The target was the ATP-dependent Clp protease adapter protein ClpS, from Gammaproteobacteria.

Target sequence: MSKDKSWLDFDHLAEDDLREALKPPSMYKVILMNDDYTPMEFVIDVLQKFFSYDVERATQLMLTVHYQGKAICGVFTAEVAETKVALVNKYARENDHPLLCTLEKA

Starting nanobody, numbered sequentially along the chain: QLQLVESGGGLVQPGGSLRLSCEASGFRVSFNDMGWYRQAPGKQRELVAFIAFLGKINYADSVKGRFTISRDNAKNTVYLQMNSLRPEDTAIYYCATRTPRLGRGGIGPEYWGKGTPVTVSS

Predicted structure:
Amino acid sequence: MSKDKSWLDFDHLAEDDLREALKPPSMYKVILMNDDYTPMEFVIDVLQKFFSYDVERATQLMLTVHYQGKAICGVFTAEVAETKVALVNKYARENDHPLLCTLEKA
Amino acid sequence: QLQLVESGGGLVQPGGSLRLSCEASGFRVSFNDMGWYRQAPGKQRELVAFIAFLGKINYADSVKGRFTISRDNAKNTVYLQMNSLRPEDTAIYYCATRTPRLGRGGIGPEYWGKGTPVTVSS
């Protein structure tokens, strides 16, 4: 009874580690959330500054947040998405705006 | 600091024309909602003309076809061209503005100029 359990636990752990190493990297959506106080111009600035949109596309995304409650700003690897979320939220708070940037597994 | 300075008001005969100017400072007119309001003695202040941040224009029915709102982004100025003036257009004319907000798109003006008087009399 005890020999079978020990043998299976070793093989099981080795297989799980190999499977995890072969998985493709997870991707994350970076999302802006609506609020009643952030100026529309500031949202356009954020989209241009941190996501490299031109003014026309940044305006369209800002209007998506306004009408639909949120918008996807881009899809990135976990490290890049976390960095973009942190930079946007820091920039918003430095400018006294409640704008919220978050991430979601794609 | 936000500032709105109206000019161009005065005395004019019926059928005449005036052009009002509103010079803004402390913000860009191209990134704000801009409006002209008027108040005649004994009446409530009413919207005359409006130009939204993204360019949509509305007029009060009483002035449609006679008044034209425009903006010059290089001069940071909004204009009201008033043609075919009538005694009923006699009022103090105010420039007004608001910052468009992400979730609130339709609140009334946040800032007002001092106004410029317009008198239309025979």

Nothing was measured in the lab: every structure was predicted, and each effect was judged from the computed interface.

## Mutant 1: position 31

Introducing asparagine in place of Phe31 into the binder lowered its predicted affinity. This CDR1 phenylalanine had rested against target Glu41, whereas the small, polar asparagine found no lasting partner. Contacts also shifted elsewhere, with binder Leu54 leaving target Thr59 and binder Ile107 reaching target Tyr37. The starting sequence remained the working design.

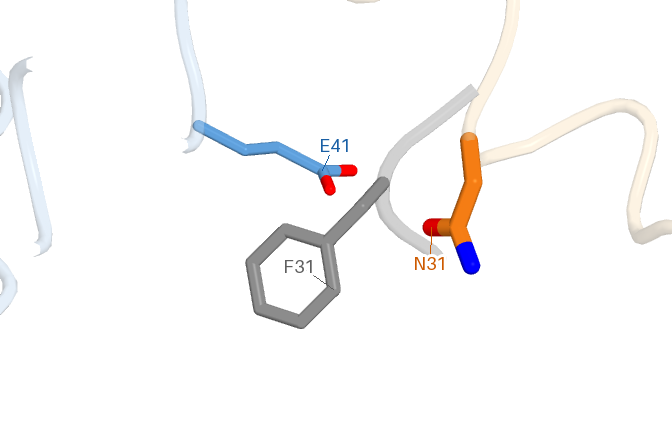
Asparagine (orange) in place of binder Phe31 (gray), with target Glu41 (blue). Dashes in these pictures mark polar contacts in a single prediction; a bond that most other predictions lack is treated as absent in the text.

## Mutant 2: positions 100, 101 and 102

With isoleucine in place of Pro100, asparagine in place of Arg101 and tyrosine in place of Leu102 in the binder's CDR3, the predicted interaction suffered badly. No reliable complex emerged. Binder Leu102 had nestled among target Asn34, Thr38, Val43, Met62 and Val65, a partly hydrophobic pocket that may have been too tight for tyrosine. The other mutations could also have been responsible, and none was kept.

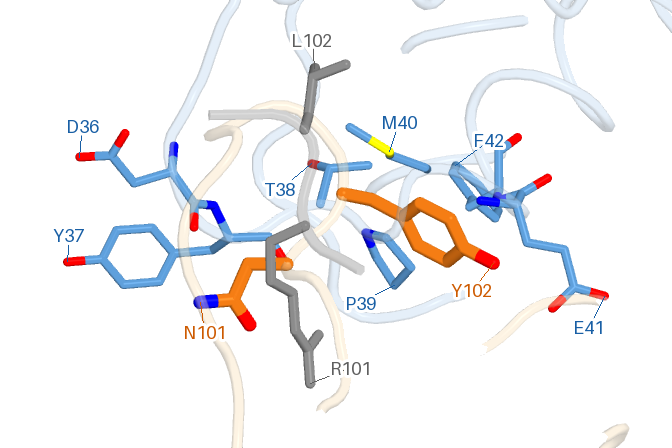
Tyrosine in place of binder Leu102 and asparagine in place of Arg101, overlaid on the earlier pose beside target Asp36 through Phe42.

## Mutant 3: positions 99, 100 and 101

Adding glutamine in place of Thr99, leucine in place of Pro100 and isoleucine in place of Arg101 to the binder was expected to make binding tighter. Positions 99 and 100 kept their contacts with target Pro39 and Met40. The isoleucine gave up arginine's hydrogen bond to the target Tyr37 backbone and only grazed that loop.

The gains appeared in CDR1, where binder Arg28 engaged target Glu41 and binder Phe31 reached target Ile44, suggesting that the nanobody had settled differently. No single mutation could be credited, and all three entered the working design.

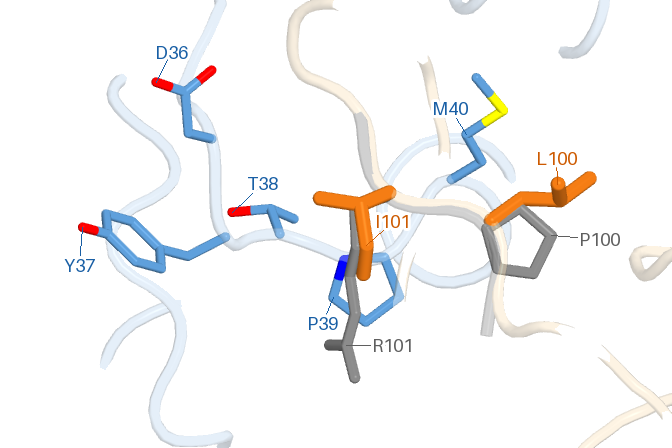
Isoleucine in place of binder Arg101 and leucine in place of Pro100, with target Asp36 through Met40.

## Mutant 4: positions 99, 100 and 101

Relative to the working design, a binder with aspartate in place of Gln99, valine in place of Leu100 and leucine in place of Ile101 was predicted to bind far worse. It could not be placed with confidence. The old residues at 99 and 100 had leaned on target Pro39 and Met40. A negative charge near target Glu41 may have been unwelcome, but that was not tested alone. All three mutations were dropped.

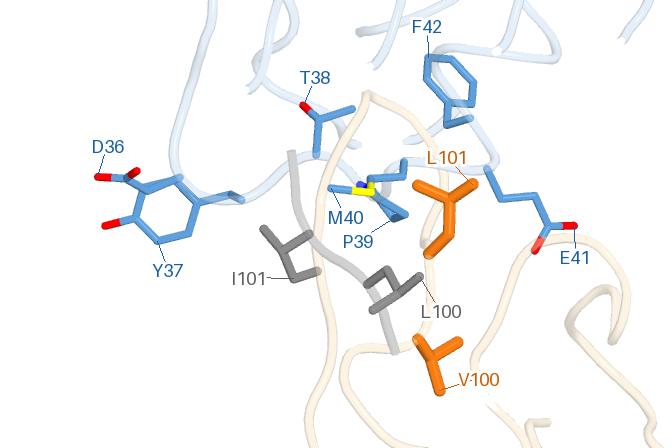
Leucine in place of binder Ile101 and valine in place of Leu100, overlaid on the earlier pose beside target Asp36 through Phe42.

## Mutant 5: positions 28, 100 and 106

Serine in place of Arg28, isoleucine in place of Leu100 and lysine in place of Gly106 rendered the binder less potent in predicted binding. The serine kept the backbone hydrogen bond to target Glu41 but lost arginine's packing there, while the isoleucine preserved the contacts with target Met40. The lysine formed a salt bridge with target Asp36, yet that attractive pairing did not rescue the set, which was discarded.

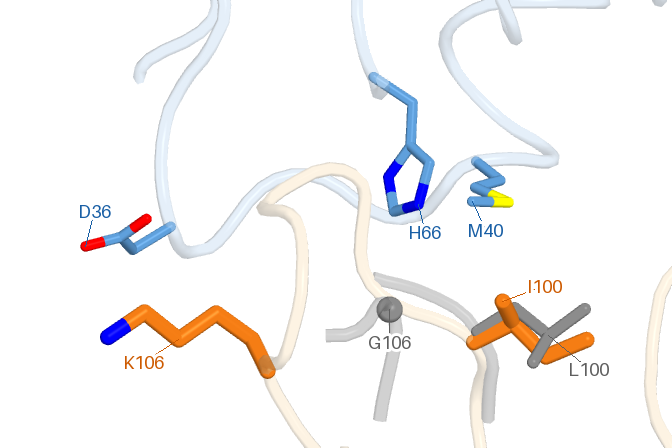
Isoleucine in place of binder Leu100 and lysine in place of Gly106, with target Asp36, Met40 and His66.

## Mutant 6: positions 28, 31 and 104

Introducing lysine in place of Arg28, tryptophan in place of Phe31 and tyrosine in place of Arg104 sharply lowered the binder's predicted affinity. Binder Phe31 had fitted against target Glu41, Ile44 and Val55, and a larger ring might have disturbed that fit. The modelled complex was too uncertain to show a cause, and the working design stood.

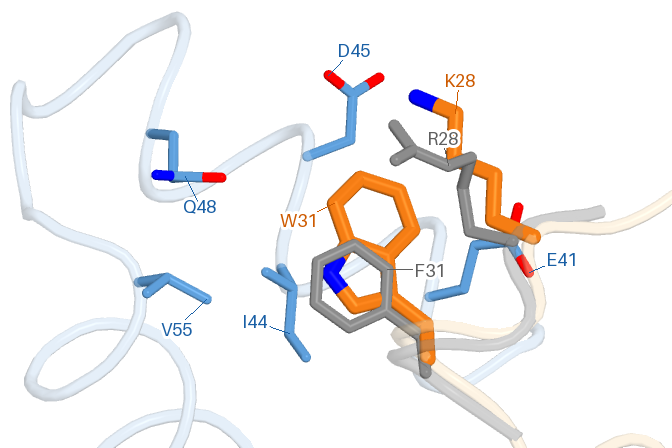
Tryptophan in place of binder Phe31 and lysine in place of Arg28, with target Glu41, Ile44, Asp45, Gln48 and Val55.

## Mutant 7: position 106

The predicted interaction was essentially unaffected by alanine in place of binder Gly106. The glycine had only brushed target Met40 and His66, and the alanine made no persistent contact, although binder Gly103 gained a backbone hydrogen bond to target Asn34. This peripheral position seemed to tolerate a methyl group without profiting from it, and glycine stayed.

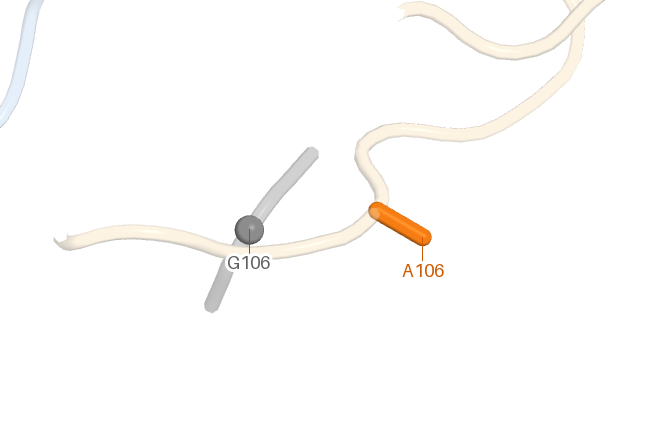
Alanine in place of binder Gly106, with the old binder overlaid on the new pose and no target residue near enough to draw.

## Mutant 8: positions 100, 102 and 108

Adding proline in place of Leu100, isoleucine in place of Leu102 and proline in place of Gly108 to the binder was expected to tighten binding. The restored Pro100 held the packing and backbone hydrogen bond with target Met40. Binder Ile102 retained leucine's pocket contacts and backbone bonds, and also packed against target Asp35 and His66.

Binder Pro108 had no stable target contact. Isoleucine's branching may have suited the pocket, and the prolines may have stiffened CDR3, but these effects were not separated. All three mutations joined the working design.

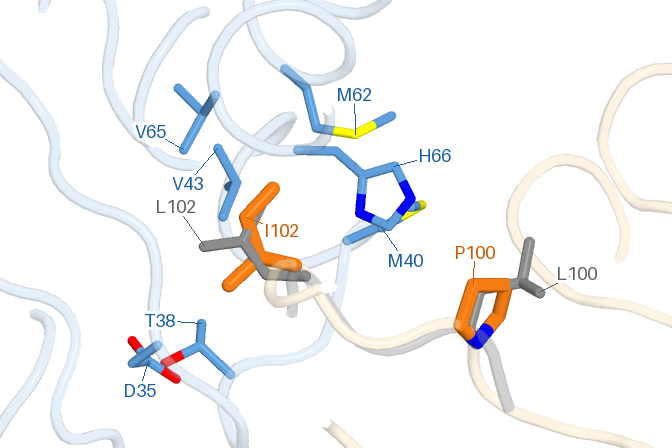
Isoleucine in place of binder Leu102 and proline in place of Leu100, with target Asp35, Thr38, Met40, Val43, Met62, Val65 and His66.

## Mutant 9: positions 30, 101 and 105

Compared with the working design, a binder with arginine in place of Ser30, glycine in place of Ile101 and arginine in place of Gly105 was predicted to bind much worse. Binder Ile101 had by then settled against target Asp36, Tyr37 and Thr38, which glycine scarcely reached. Binder positions 105 and 106 also lost backbone hydrogen bonds to target Asp36. These losses plausibly outweighed a new contact between binder Arg30 and target Val55. Nothing was carried forward.

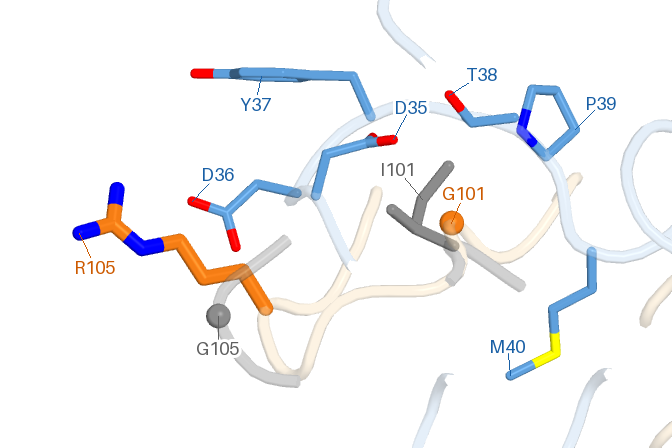
Glycine in place of binder Ile101 and arginine in place of Gly105, with target Asp35 through Met40.

## Mutant 10: positions 27, 28 and 31

Tyrosine in place of Phe27, lysine in place of Arg28 and leucine in place of Phe31 left the binder less potent in modelled binding. Position 27 remained marginal. The lysine kept the backbone bond to target Glu41 without packing against it, and the leucine touched target Glu41 and Ile44 but missed Val55. Thinner coverage of this helical surface was a likely cause, and the set was dropped.

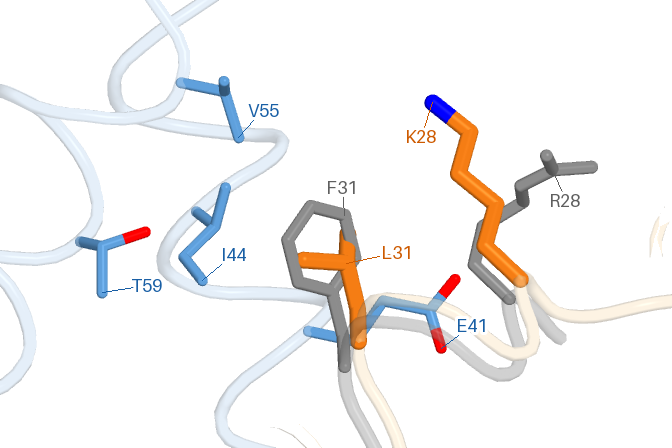
Leucine in place of binder Phe31 and lysine in place of Arg28, with target Glu41, Ile44, Val55 and Thr59.

## Mutant 11: position 101

Introducing arginine in place of Ile101 greatly lowered the binder's predicted affinity. The isoleucine had lain along target Asp36, Tyr37 and Thr38, whereas the mutant had no dependable binding arrangement. Arginine had been accommodated here in the starting nanobody, so the preference for a compact hydrophobic side chain apparently depended on the surrounding CDR3 sequence. Isoleucine was retained.

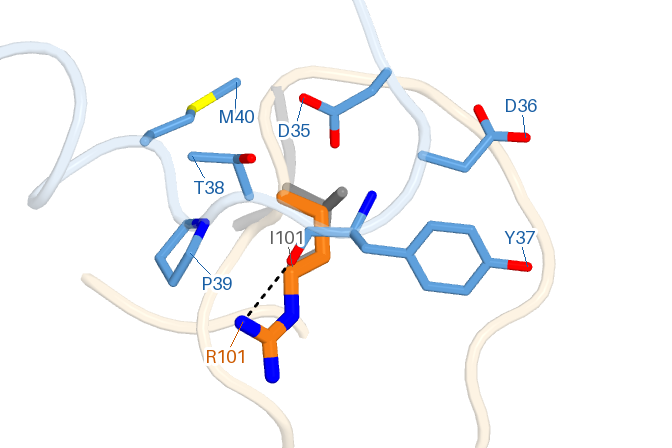
Arginine in place of binder Ile101, with target Asp35 through Met40.

## Mutant 12: position 30

The predicted interaction benefited from glutamate in place of binder Ser30. Neither residue made a sustained contact with the target, so direct contacts did not explain the result. Binder Phe53, in CDR2, gained packing against target Ile44, which hinted at an indirect adjustment of the loops. The glutamate became part of the working design.

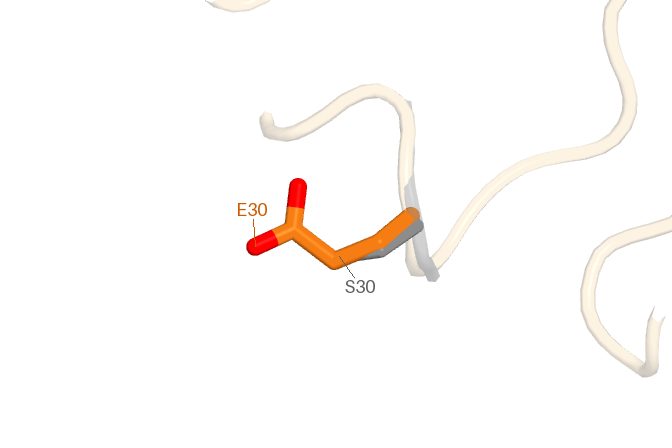
Glutamate in place of binder Ser30, with no target residue near enough to draw.

## Mutant 13: positions 28, 101 and 106

Adding leucine in place of Arg28, asparagine in place of Ile101 and asparagine in place of Gly106 to the binder was expected to make binding far weaker. The new contacts could not be read from the uncertain complex. The mutations replaced side chains that had packed against target Glu41 and the target Asp36 to Thr38 loop. A polar residue at 101 was a reasonable suspect, though unproven, and the working design was unchanged.

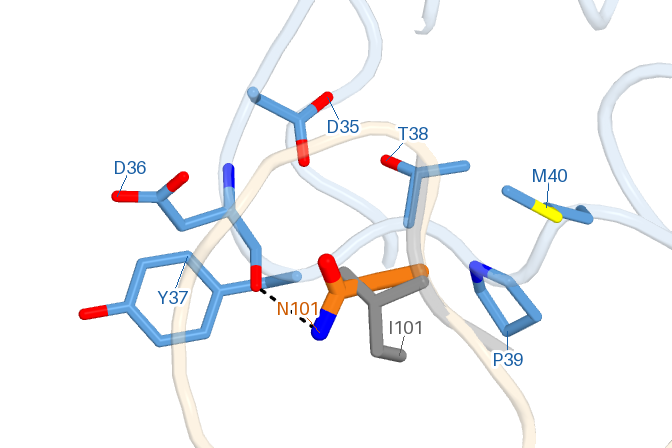
Asparagine in place of binder Ile101, with target Asp35 through Met40.

## Mutant 14: positions 101, 102 and 105

Relative to the working design, a binder with glycine in place of Ile101, leucine in place of Ile102 and arginine in place of Gly105 was predicted to bind far worse. Glycine again only skimmed the target loop, and leucine lost the packing against target Asp35 and His66. This time the arginine kept the backbone bond to target Asp36 and added a salt bridge. That pointed toward lost packing as the problem, without isolating a mutation. None was kept.

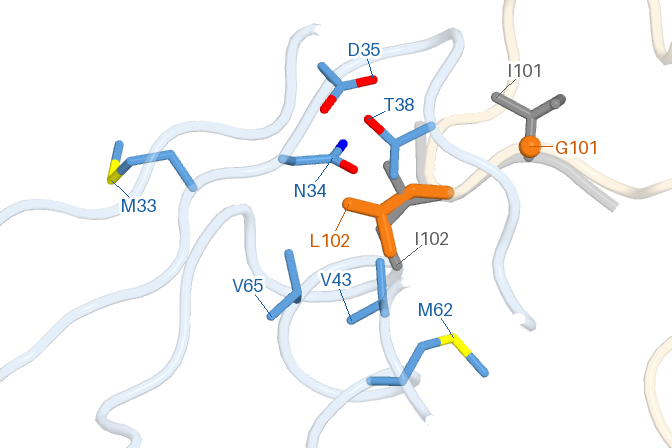
Leucine in place of binder Ile102 and glycine in place of Ile101, with target Met33, Asn34, Asp35, Thr38, Val43, Met62 and Val65.

## Mutant 15: position 31

Tryptophan in place of Phe31 rendered the binder far less potent in predicted binding. It touched target Glu41, Ile44 and Val55 just as phenylalanine had, but binder Phe53 lost its contact with target Ile44. The bulkier ring may have interfered with their shared use of that patch, although the contacts hardly explained so large an effect. Phenylalanine stayed.

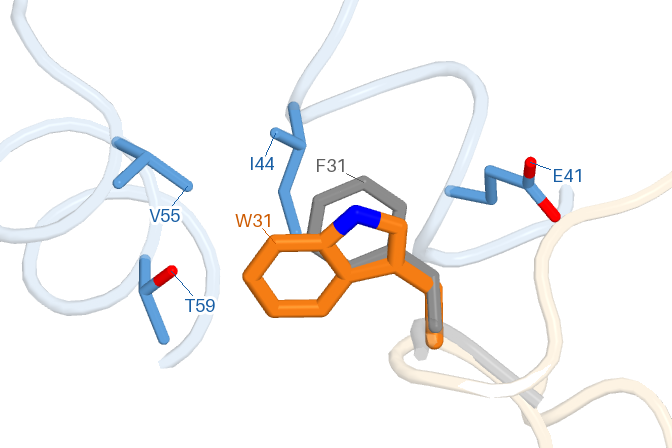
Tryptophan in place of binder Phe31, with target Glu41, Ile44, Val55 and Thr59.

## Mutant 16: positions 54, 101 and 102

Introducing phenylalanine in place of Leu54, valine in place of Ile101 and leucine in place of Ile102 lowered the binder's computed affinity. The phenylalanine made firmer contact with target Leu63, and valine kept isoleucine's partners. However, the leucine did not pack against target Asp35, Thr38 or His66, and binder Phe53 slipped off target Ile44. A looser pocket fit may have outweighed the CDR2 gain, and the mutant was set aside.

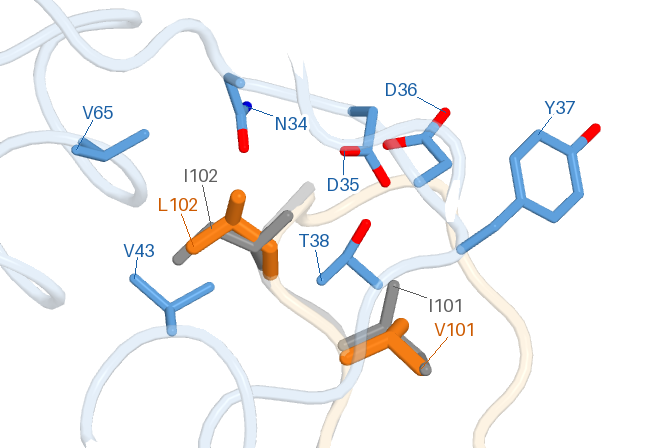
Leucine in place of binder Ile102 and valine in place of Ile101, with target Asn34 through Thr38, Val43 and Val65.

## Mutant 17: positions 53, 99 and 104

With valine in place of Phe53, asparagine in place of Gln99 and leucine in place of Arg104 in the binder, the predicted interaction suffered severely. No trustworthy placement was found. Binder Phe53 had spanned target Met40, Ile44 and Met62, while binder Arg104 had rested on target His66. Valine was perhaps too small to cover the hydrophobic patch, but its share of the loss was unknown. The mutations were rejected.

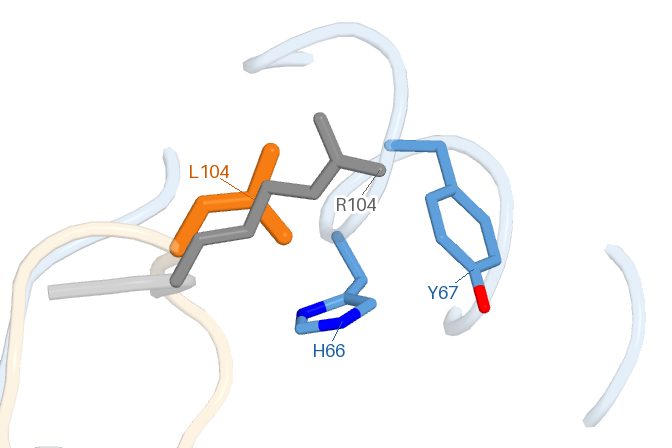
Leucine in place of binder Arg104, with target His66 and Tyr67.

## The resulting design

The best design was mutant 12, predicted to bind far better than the starting nanobody. It carried glutamate in place of Ser30, glutamine in place of Thr99, isoleucine in place of both Arg101 and Leu102, and proline in place of Gly108.

Final sequence: QLQLVESGGGLVQPGGSLRLSCEASGFRVEFNDMGWYRQAPGKQRELVAFIAFLGKINYADSVKGRFTISRDNAKNTVYLQMNSLRPEDTAIYYCATRQPIIGRGGIPPEYWGKGTPVTVSS

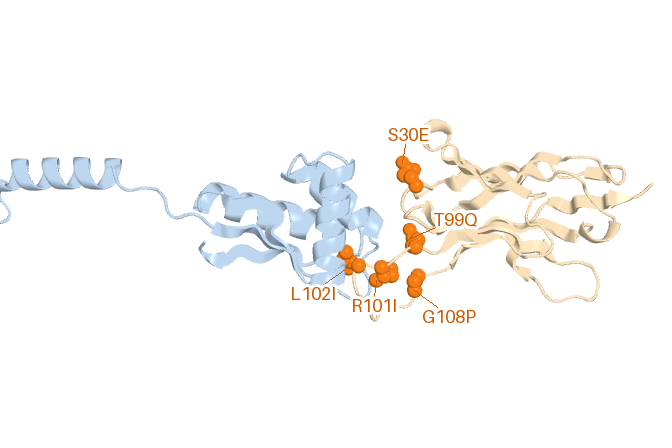
The whole final complex, with the target pale blue, the binder pale orange and the side chains that differ from the start as orange spheres.

## What ClpS wanted from a binder

The predictions favored a CDR3 that combined backbone hydrogen bonding with compact hydrophobic side chains. Binder Pro100, Ile102 and Gly103 paired with the backbones of target Met40, Thr38 and Asp35, respectively, and the binder Gly105 backbone bonded to target Asp36. Binder Ile101 covered the target loop around Tyr37, while binder Ile102 occupied the pocket lined by target Val43, Met62, Val65 and His66. Leucine also fitted that pocket, but packed less extensively.

On the neighboring helical surface, the predictions favored phenylalanine at binder positions 31 and 53, both touching target Ile44. Target Glu41 was held by binder Arg28 and a hydrogen bond from binder Asn32. Glutamate at binder position 30 helped without a steady contact of its own.

The clearest things to avoid in the binder were asparagine or tryptophan at 31 and, in the remodelled CDR3, arginine at 101. Glycine or asparagine at 101, tyrosine at 102 and valine at 53 were disfavored too, but were tested only alongside other mutations. New salt bridges to target Asp36 did not save mutants that lost packing elsewhere, so the predictions favored preserving a close fit over adding charge pairs.